# Shaping a nanobody against a Chryseobacterium NTF2 family protein

Our target is a nuclear transport factor 2 family protein from Chryseobacterium, possibly one domain of a longer chain. The site is a largely hydrophobic surface of strands, flanked by helical residues and loops. Every structure and outcome here comes from computation, and none has been checked by experiment.

The target sequence: MKNADTIMIKSVFADNAILQTITKSDVVKTEKLQNFLSSFSKLSKNDADEKIKFEAINIDGNLASVFTPYEFYYKGKFSHCGANSFQLVKQNNVWKIQYLIDTRRTNCNK

The starting nanobody: DVQLQASGGGSVQAGGSLRLSCVASQNTYSLLEIGWYRQVPGSQRERVALIFLGFIYYAGSVEGRFTISRDNAKNSIYLQMNNLKPEDSAVYYCRAGSTHYYWGQGTQVTVSS

Co-folded model of the target and the binder:
């Protein structure tokens, strides 16, 4: 339900992190990290509510793989759903998002 | 290794409140995830509340009644449990993910009708 503040979110991304979305046409779009952070900061102040489930969290040393089905609400209204697939790395005792790819759709009955 | 020490369990009447504490041996922001699980005898441990990279997740059965929080200065997380029900009776554990999964010792919560 609650998102972390903008400073927290920025600090969890690796400098060379790759962010992608799988579109309805199975085309993969890559997004620049700066654009994602800008959009996310606008959504984090009472405008956004992301409900997620942690379906899988797997850790092996400095690698983690995390899969989270989600539903996203904007200003109290349903916007979209999908799943996030995270590849995380631990560097200098800090976990960072190295790769994030998600699906995004509006038909979320299943 | 991460050492975790949970406390704050006890007995309360239904509708009551309890606050659990978990102290980690390291800064909780350096952990991939840290949170609360619970176990009723004869069942598997179930996830109750989780902090993952600053995101917070609750099990549906406790959402709206339980609140997870953390105090960075004390390497601690807390579980504020309000409007407790007999079904919430369990041993509560904190768990952290770092290079491996680490469990704390359990603390008993008993809610009588």
């Amino acid at each position: 339900m609650k998102n972390a503040d903008t400073i927290m979110i920025k600090s969890v991304f690796a400098d060379n992190a790759i962010l992608q979305t799988i579109t309805k046409s199975d085309v993969v779009k890559t997004e620049k990290l700066q654009n994602f952070l800008s959009s996310f900061s606008k959504l984090s102040k009472n405008d956004a509510d992301e409900k997620i489930k942690f379906e899988a969290i797997n850790i092996d040393g400095n690698l983690a793989s995390v899969f989270t089905p989600y539903e996203f609400y904007y200003k109290g209204k349903f916007s979209h759903c999908g799943a996030n697939s995270f590849q995380l790395v631990k560097q200098n005792n800090v976990w960072k998002i190295q790769y994030l790819i998600d699906t995004r759709r509006t038909n979320c009955n299943k | 290794d991460v050492q975790l020490q949970a406390s704050g369990g006890g007995s309360v009447q239904a509708g009551g409140s309890l606050r659990l504490s978990c102290v980690a041996s390291q800064n909780t922001y350096s952990l991939l995830e840290i949170g609360w699980y619970r176990q009723v005898p004869g069942s598997q441990r179930e996830r109750v509340a989780l902090i993952f990279l600053g995101f917070i997740y609750y099990a549906g059965s406790v959402e709206g009644r339980f609140t997870i929080s953390r105090d960075n200065a004390k390497n601690s997380i807390y579980l504020q449990m309000n409007n407790l029900k007999p079904e919430d009776s369990a041993v509560y554990y904190c768990r952290a993910g770092s290079t491996h999964y680490y469990w704390g010792q359990g603390t008993q919560v008993t809610v009588s009708s």

Numbering runs sequentially along each chain rather than following an antibody scheme. Each trial is compared with the baseline, the best design so far, and substitutions are always in the binder.

## Y to S at position 57

We begin in CDR2, where Y57 lies against target I52, K53 and F54. Serine is predicted to be deleterious. It makes no lasting contact and the binder shifts, probably because so short a side chain leaves that surface uncovered.

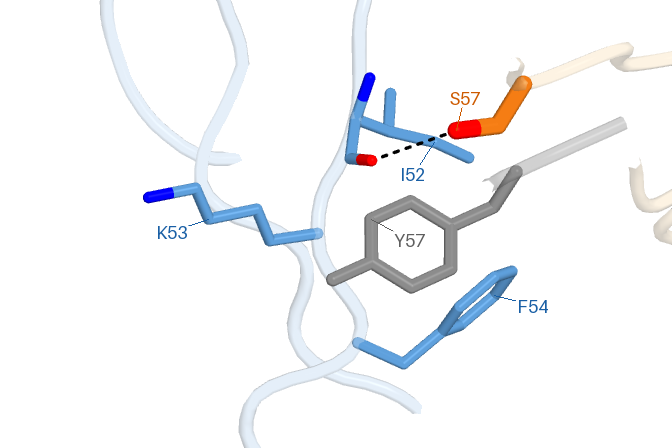
Y to S at position 57 beside target I52, K53 and F54, with the old side chain gray, the new one orange and target residues blue. Dashes in these pictures mark polar contacts in a single prediction; the text goes by what most predictions agree on, which may be fewer bonds.

## L to I at position 50

L50, also in CDR2, rests on target F54. The predicted effect of isoleucine is deleterious. It still reaches F54, but the pose moves and hydrogen bonds to target F54 and K90 disappear. Branching nearer the backbone may fit less well.

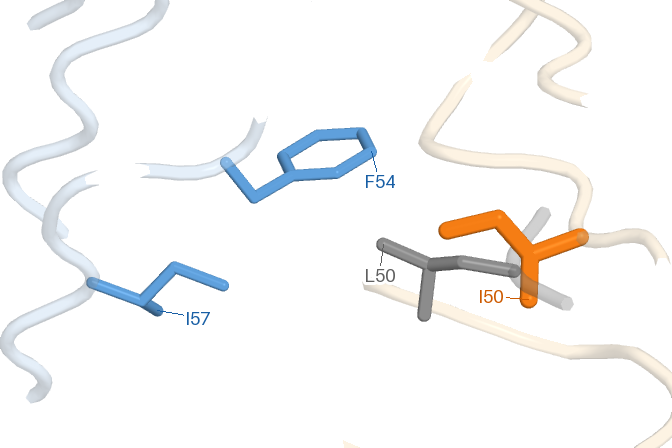
L to I at position 50, with target F54 and I57.

## F to W at position 55, G to F at 97

F55 in CDR2 contacts target N3 and I9, while G97 in CDR3 only grazes target I59. The pair is predicted to be beneficial and becomes the baseline. In a shifted pose, W55 meets target M1, I9, F36 and F86, and F97 covers target I57 and I59. Both plausibly bury more hydrophobic surface, though we cannot divide the credit.

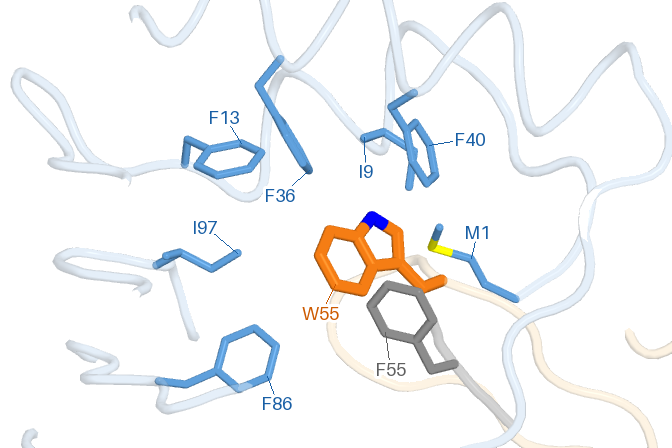
F to W at position 55, with target M1, I9, F13, F36, F40, F86 and I97.

## L to A at position 31, G to K at 54, Y to K at 58

L31 in CDR1 brushes target W95. In CDR2, G54 sits near target A4, M8, I9 and V12, and Y58 contacts target K2. Together the substitutions are predicted to be strongly deleterious, leaving no reliable pose. Lysine may suit neither the greasy helix nor a neighboring positive charge, but no single cause is isolated.

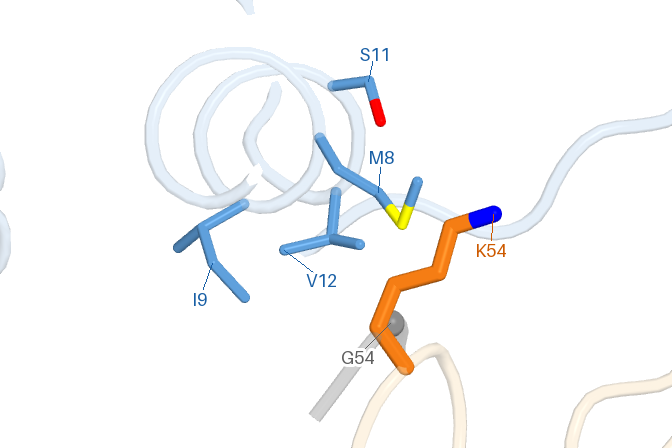
G to K at position 54, with target M8, I9, S11 and V12.

## Y to A at position 29, S to T at 30

In CDR1, Y29 leans on target V94, while S30 contacts target N93 and forms a backbone hydrogen bond with target W95. This combination is predicted to be strongly deleterious. Both new residues make only glancing contact and the bond is lost, suggesting that the loop has loosened.

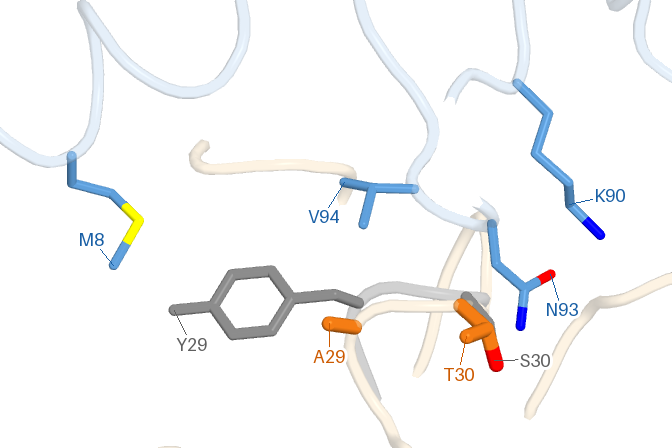
Y to A at position 29 and S to T at 30, with target M8, K90, N93 and V94.

## L to F at position 53

L53 in CDR2 nestles among target F86, L88, W95 and I97. Phenylalanine is predicted to be strongly deleterious. It picks up target V12 and K96 but leaves F86, and binder I56 loses its backbone bond to target K2. The ring may be too bulky to sit where leucine does.

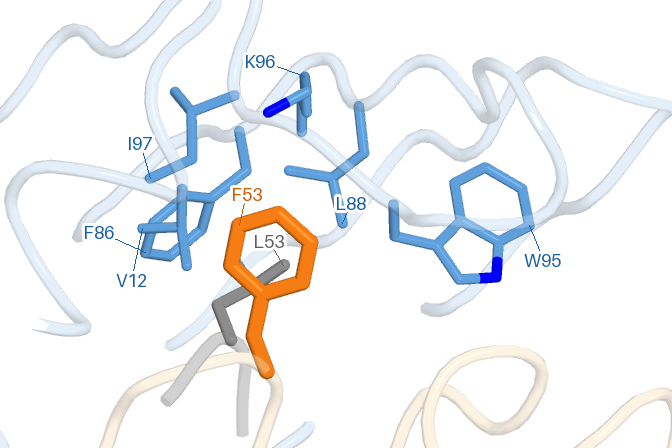
L to F at position 53, with target V12, F86, L88, W95, K96 and I97.

## E to Q at position 33

E33 in CDR1 hardly reaches target F54. Glutamine is predicted to be beneficial, and we keep it. Q33 settles against F54, and binder L32 regains contact with target I59. A neutral amide is probably easier to bury beside an aromatic ring than a carboxylate.

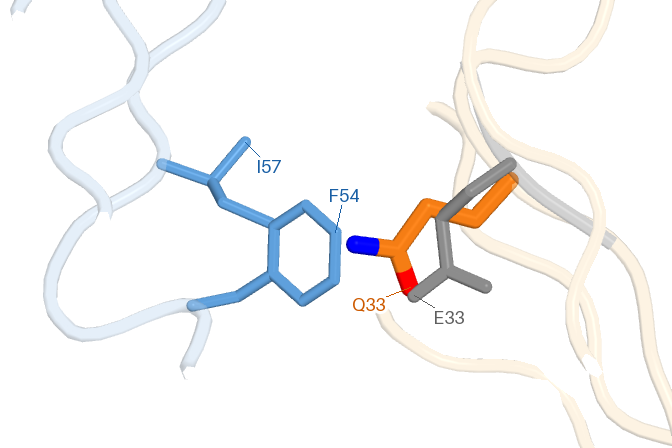
E to Q at position 33, with target F54 and I57.

## S to A at position 30, F to N at 52

S30 holds target N93 and W95, while F52 in CDR2 sits among target F54, V66, F86 and L88. The prediction for this pair is strongly deleterious, with no dependable pose. A small polar group in that hydrophobic cluster is a likely problem, although losing the serine could also matter.

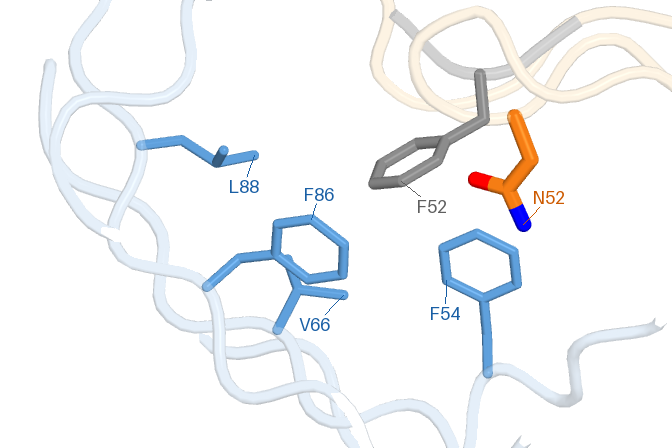
F to N at position 52, with target F54, V66, F86 and L88.

## Y to M at position 57

Y57 now contacts target M1 and I52. Methionine is predicted to be strongly deleterious, and the complex cannot be modelled with confidence. Hydrophobic character alone does not seem to satisfy this position.

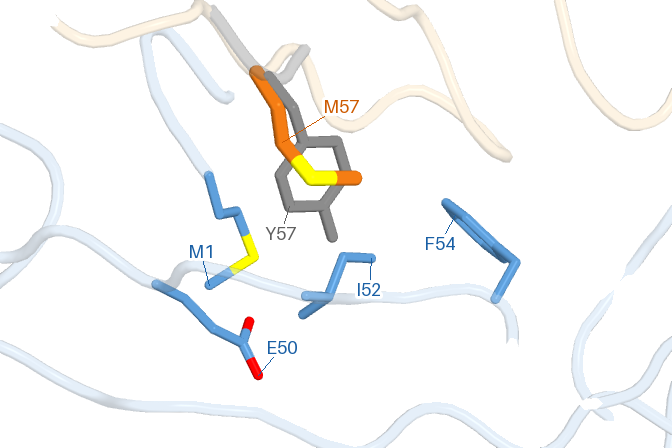
Y to M at position 57, laid onto the earlier design's pose, with target M1, E50, I52 and F54.

## L to M at position 32, Y to F at 101

L32 in CDR1 lies on target I59 and W95, and Y101 in CDR3 skims target I57. These substitutions are predicted to be neutral, so the baseline stays. M32 meets target V66, L88 and W95, and F101 contacts I57, but binder F52 loses V66 and S30 loses its bond to W95. Gains and losses appear to cancel.

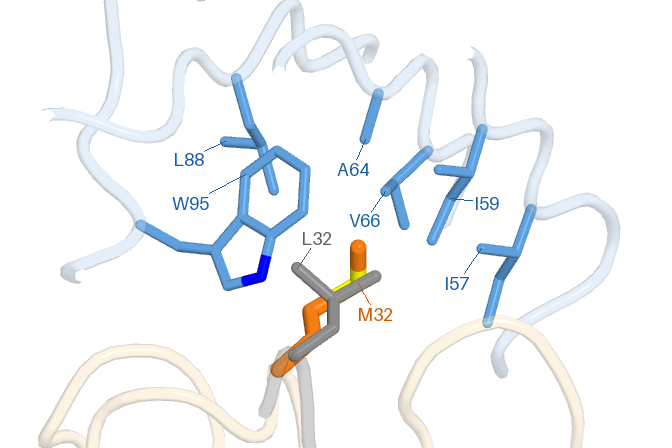
L to M at position 32, with target I57, I59, A64, V66, L88 and W95.

## F to V at position 52, F to R at 97, Y to L at 101

F52 occupies its hydrophobic cluster, F97 covers target I57 and I59, and Y101 lightly touches I57. The trio is predicted to be strongly deleterious, yielding no credible pose. Shrinking one hydrophobic anchor and charging another could each do harm.

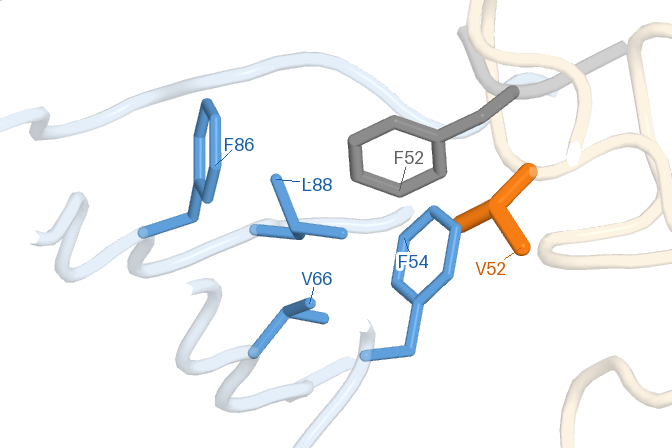
F to V at position 52, with target F54, V66, F86 and L88.

## G to A at position 54

Binder G54 just brushes target M8. Alanine is predicted to be neutral and is not kept. Its methyl reaches target M8 and V12, but binder W55 loses target F86, perhaps offsetting the gain.

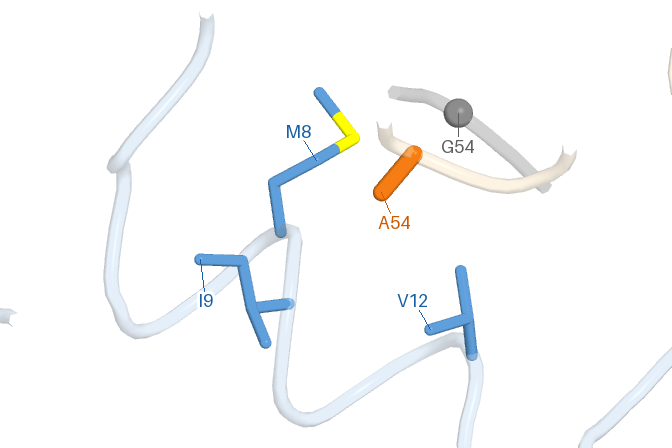
G to A at position 54, with target M8, I9 and V12.

## Y to Q at position 29, Y to N at 57, S to D at 98

Y29 contacts target V94, Y57 contacts target M1 and I52, and S98 in CDR3 grazes target I59. As a set, these substitutions are predicted to be beneficial, giving a new baseline. Q29 retains V94 and bonds backbone to backbone with target W95. N57 hydrogen-bonds to the backbone of I52, while D98 forms a salt bridge with target K90 and a hydrogen bond to W95. Well-matched polar partners may explain the shared gain, and suggest that position 57 can work without a ring.

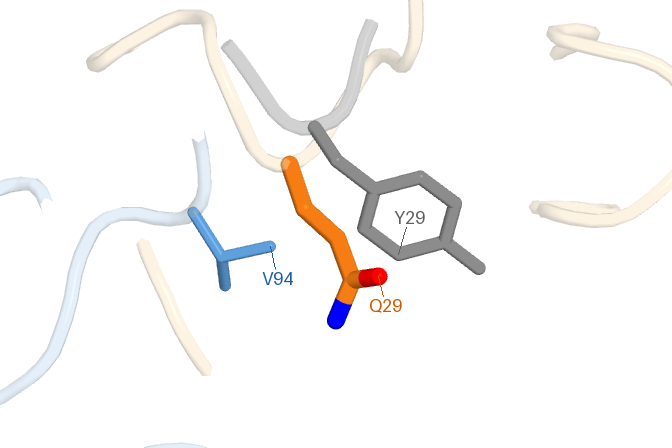
Y to Q at position 29, with target V94.

## W to Y at position 55, D to G at 98

W55 now spans target M1, E50, I52, F86 and I97, and D98 engages target K90 and W95. Replacing both is predicted to be strongly deleterious. Y55 bonds to the backbone of E50 and I52 but keeps only I52 as a packing partner, and G98 cannot form the salt bridge. Either loss could be responsible.

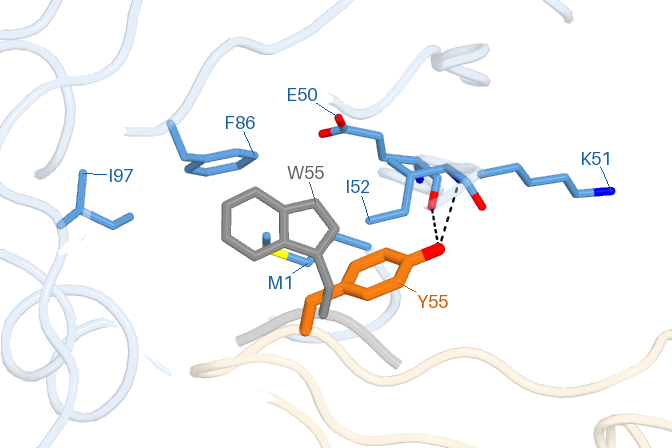
W to Y at position 55, with target M1, E50, K51, I52, F86 and I97.

## S to T at position 30

S30 makes backbone hydrogen bonds with target K90 and W95 and contacts target N93. Threonine, here on its own, is predicted to be deleterious. The K90 and N93 contacts survive, but the W95 bond goes, as it did in the earlier threonine variant. The extra methyl may disturb the loop's close approach.

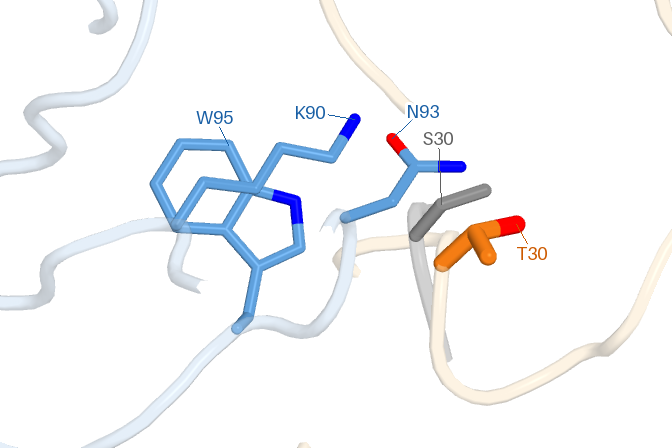
S to T at position 30, with target K90, N93 and W95.

## L to Q at position 32, D to S at 98

L32 rests on target I59 and W95, and D98 pairs with target K90 and W95. The two substitutions are predicted to be strongly deleterious, and no trustworthy pose emerges. Putting an amide on a greasy patch while removing a salt bridge plausibly costs too much.

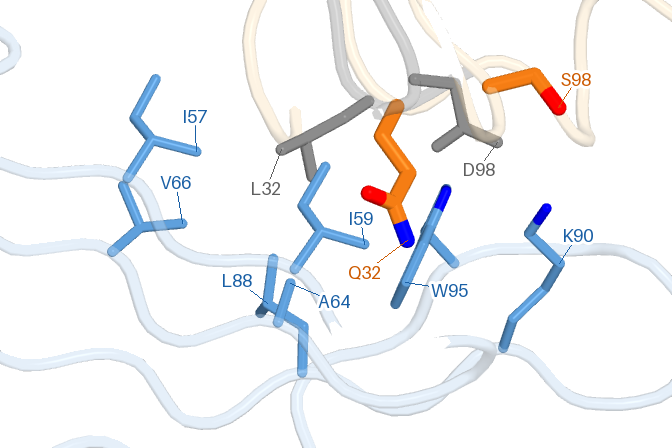
L to Q at position 32 and D to S at 98, laid onto the earlier design's pose, with target I57, I59, A64, V66, L88, K90 and W95.

## L to Y at position 31

L31 sits at the fringe of target W95. Tyrosine is predicted to be neutral, and leucine stays. The ring makes equally little contact, so this side chain probably contributes little.

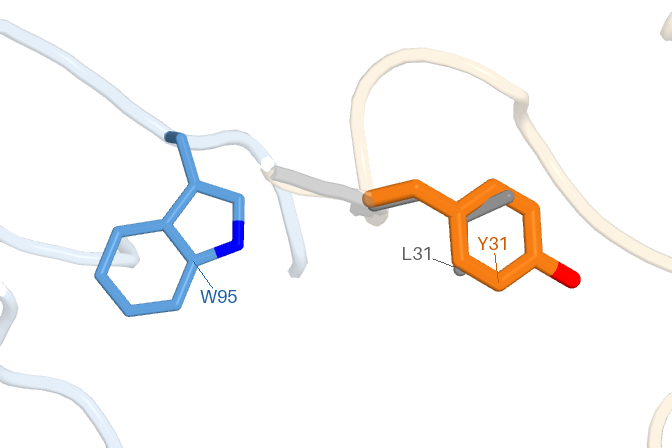
L to Y at position 31, with target W95.

## G to A at position 54, on the current baseline

Binder G54 now lies loosely near target M1, K2, I9 and V12. This time alanine is predicted to be beneficial, and we keep it. A54 fits against M1 and V12 while binder W55 retains target F86. The intervening substitutions may have made room for the methyl, a reminder that context can change an outcome.

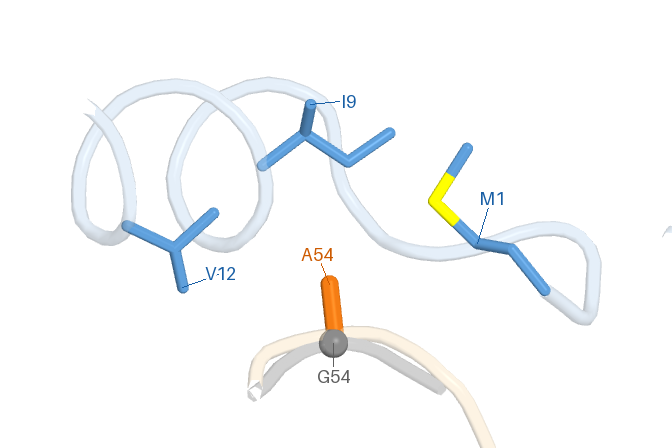
G to A at position 54, with target M1, I9 and V12.

## What this target wants

The best design carries Q29, Q33, A54, W55, N57, F97 and D98. It is predicted to be far better than the start, with a confidently modelled interface.

Its sequence: DVQLQASGGGSVQAGGSLRLSCVASQNTQSLLQIGWYRQVPGSQRERVALIFLAWINYAGSVEGRFTISRDNAKNSIYLQMNNLKPEDSAVYYCRAFDTHYYWGQGTQVTVSS

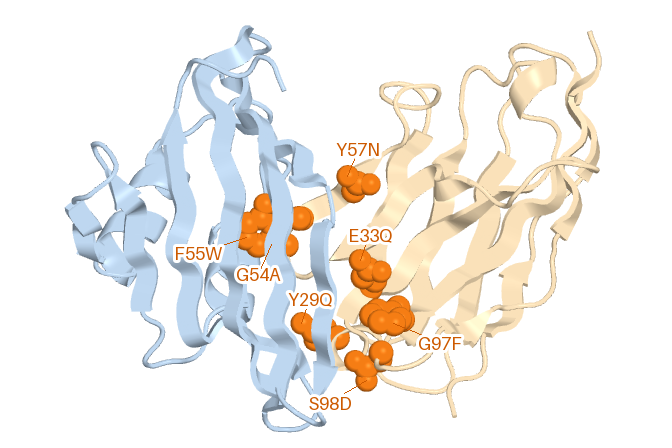
The whole final complex, with the target pale blue, the binder pale orange and side chains that differ from the start as orange spheres.

The predictions favor a closely fitted hydrophobic center. Binder F52 and L53 share target F86 and L88, W55 reaches target I52, F86 and I97, and L32 and F97 cover target I59. Binder L50 lies on target F54, beside which neutral Q33 is preferred to glutamate, and a small alanine at binder position 54 suits target M1 and V12.

Around that center, they favor specific polar partners: binder Q29 and S30 bonding through their backbones to target W95, N57 bonding to the backbone of target I52, and acidic D98 facing target K90. Several of these choices were made only in combination, so their individual worth is uncertain.

The predictions argue against threonine at binder position 30, isoleucine at 50, phenylalanine at 53, and serine or methionine at 57. More tentatively, they discourage shrinking the aromatic anchors, placing polar or charged groups on the hydrophobic center, and giving up the salt bridge to target K90.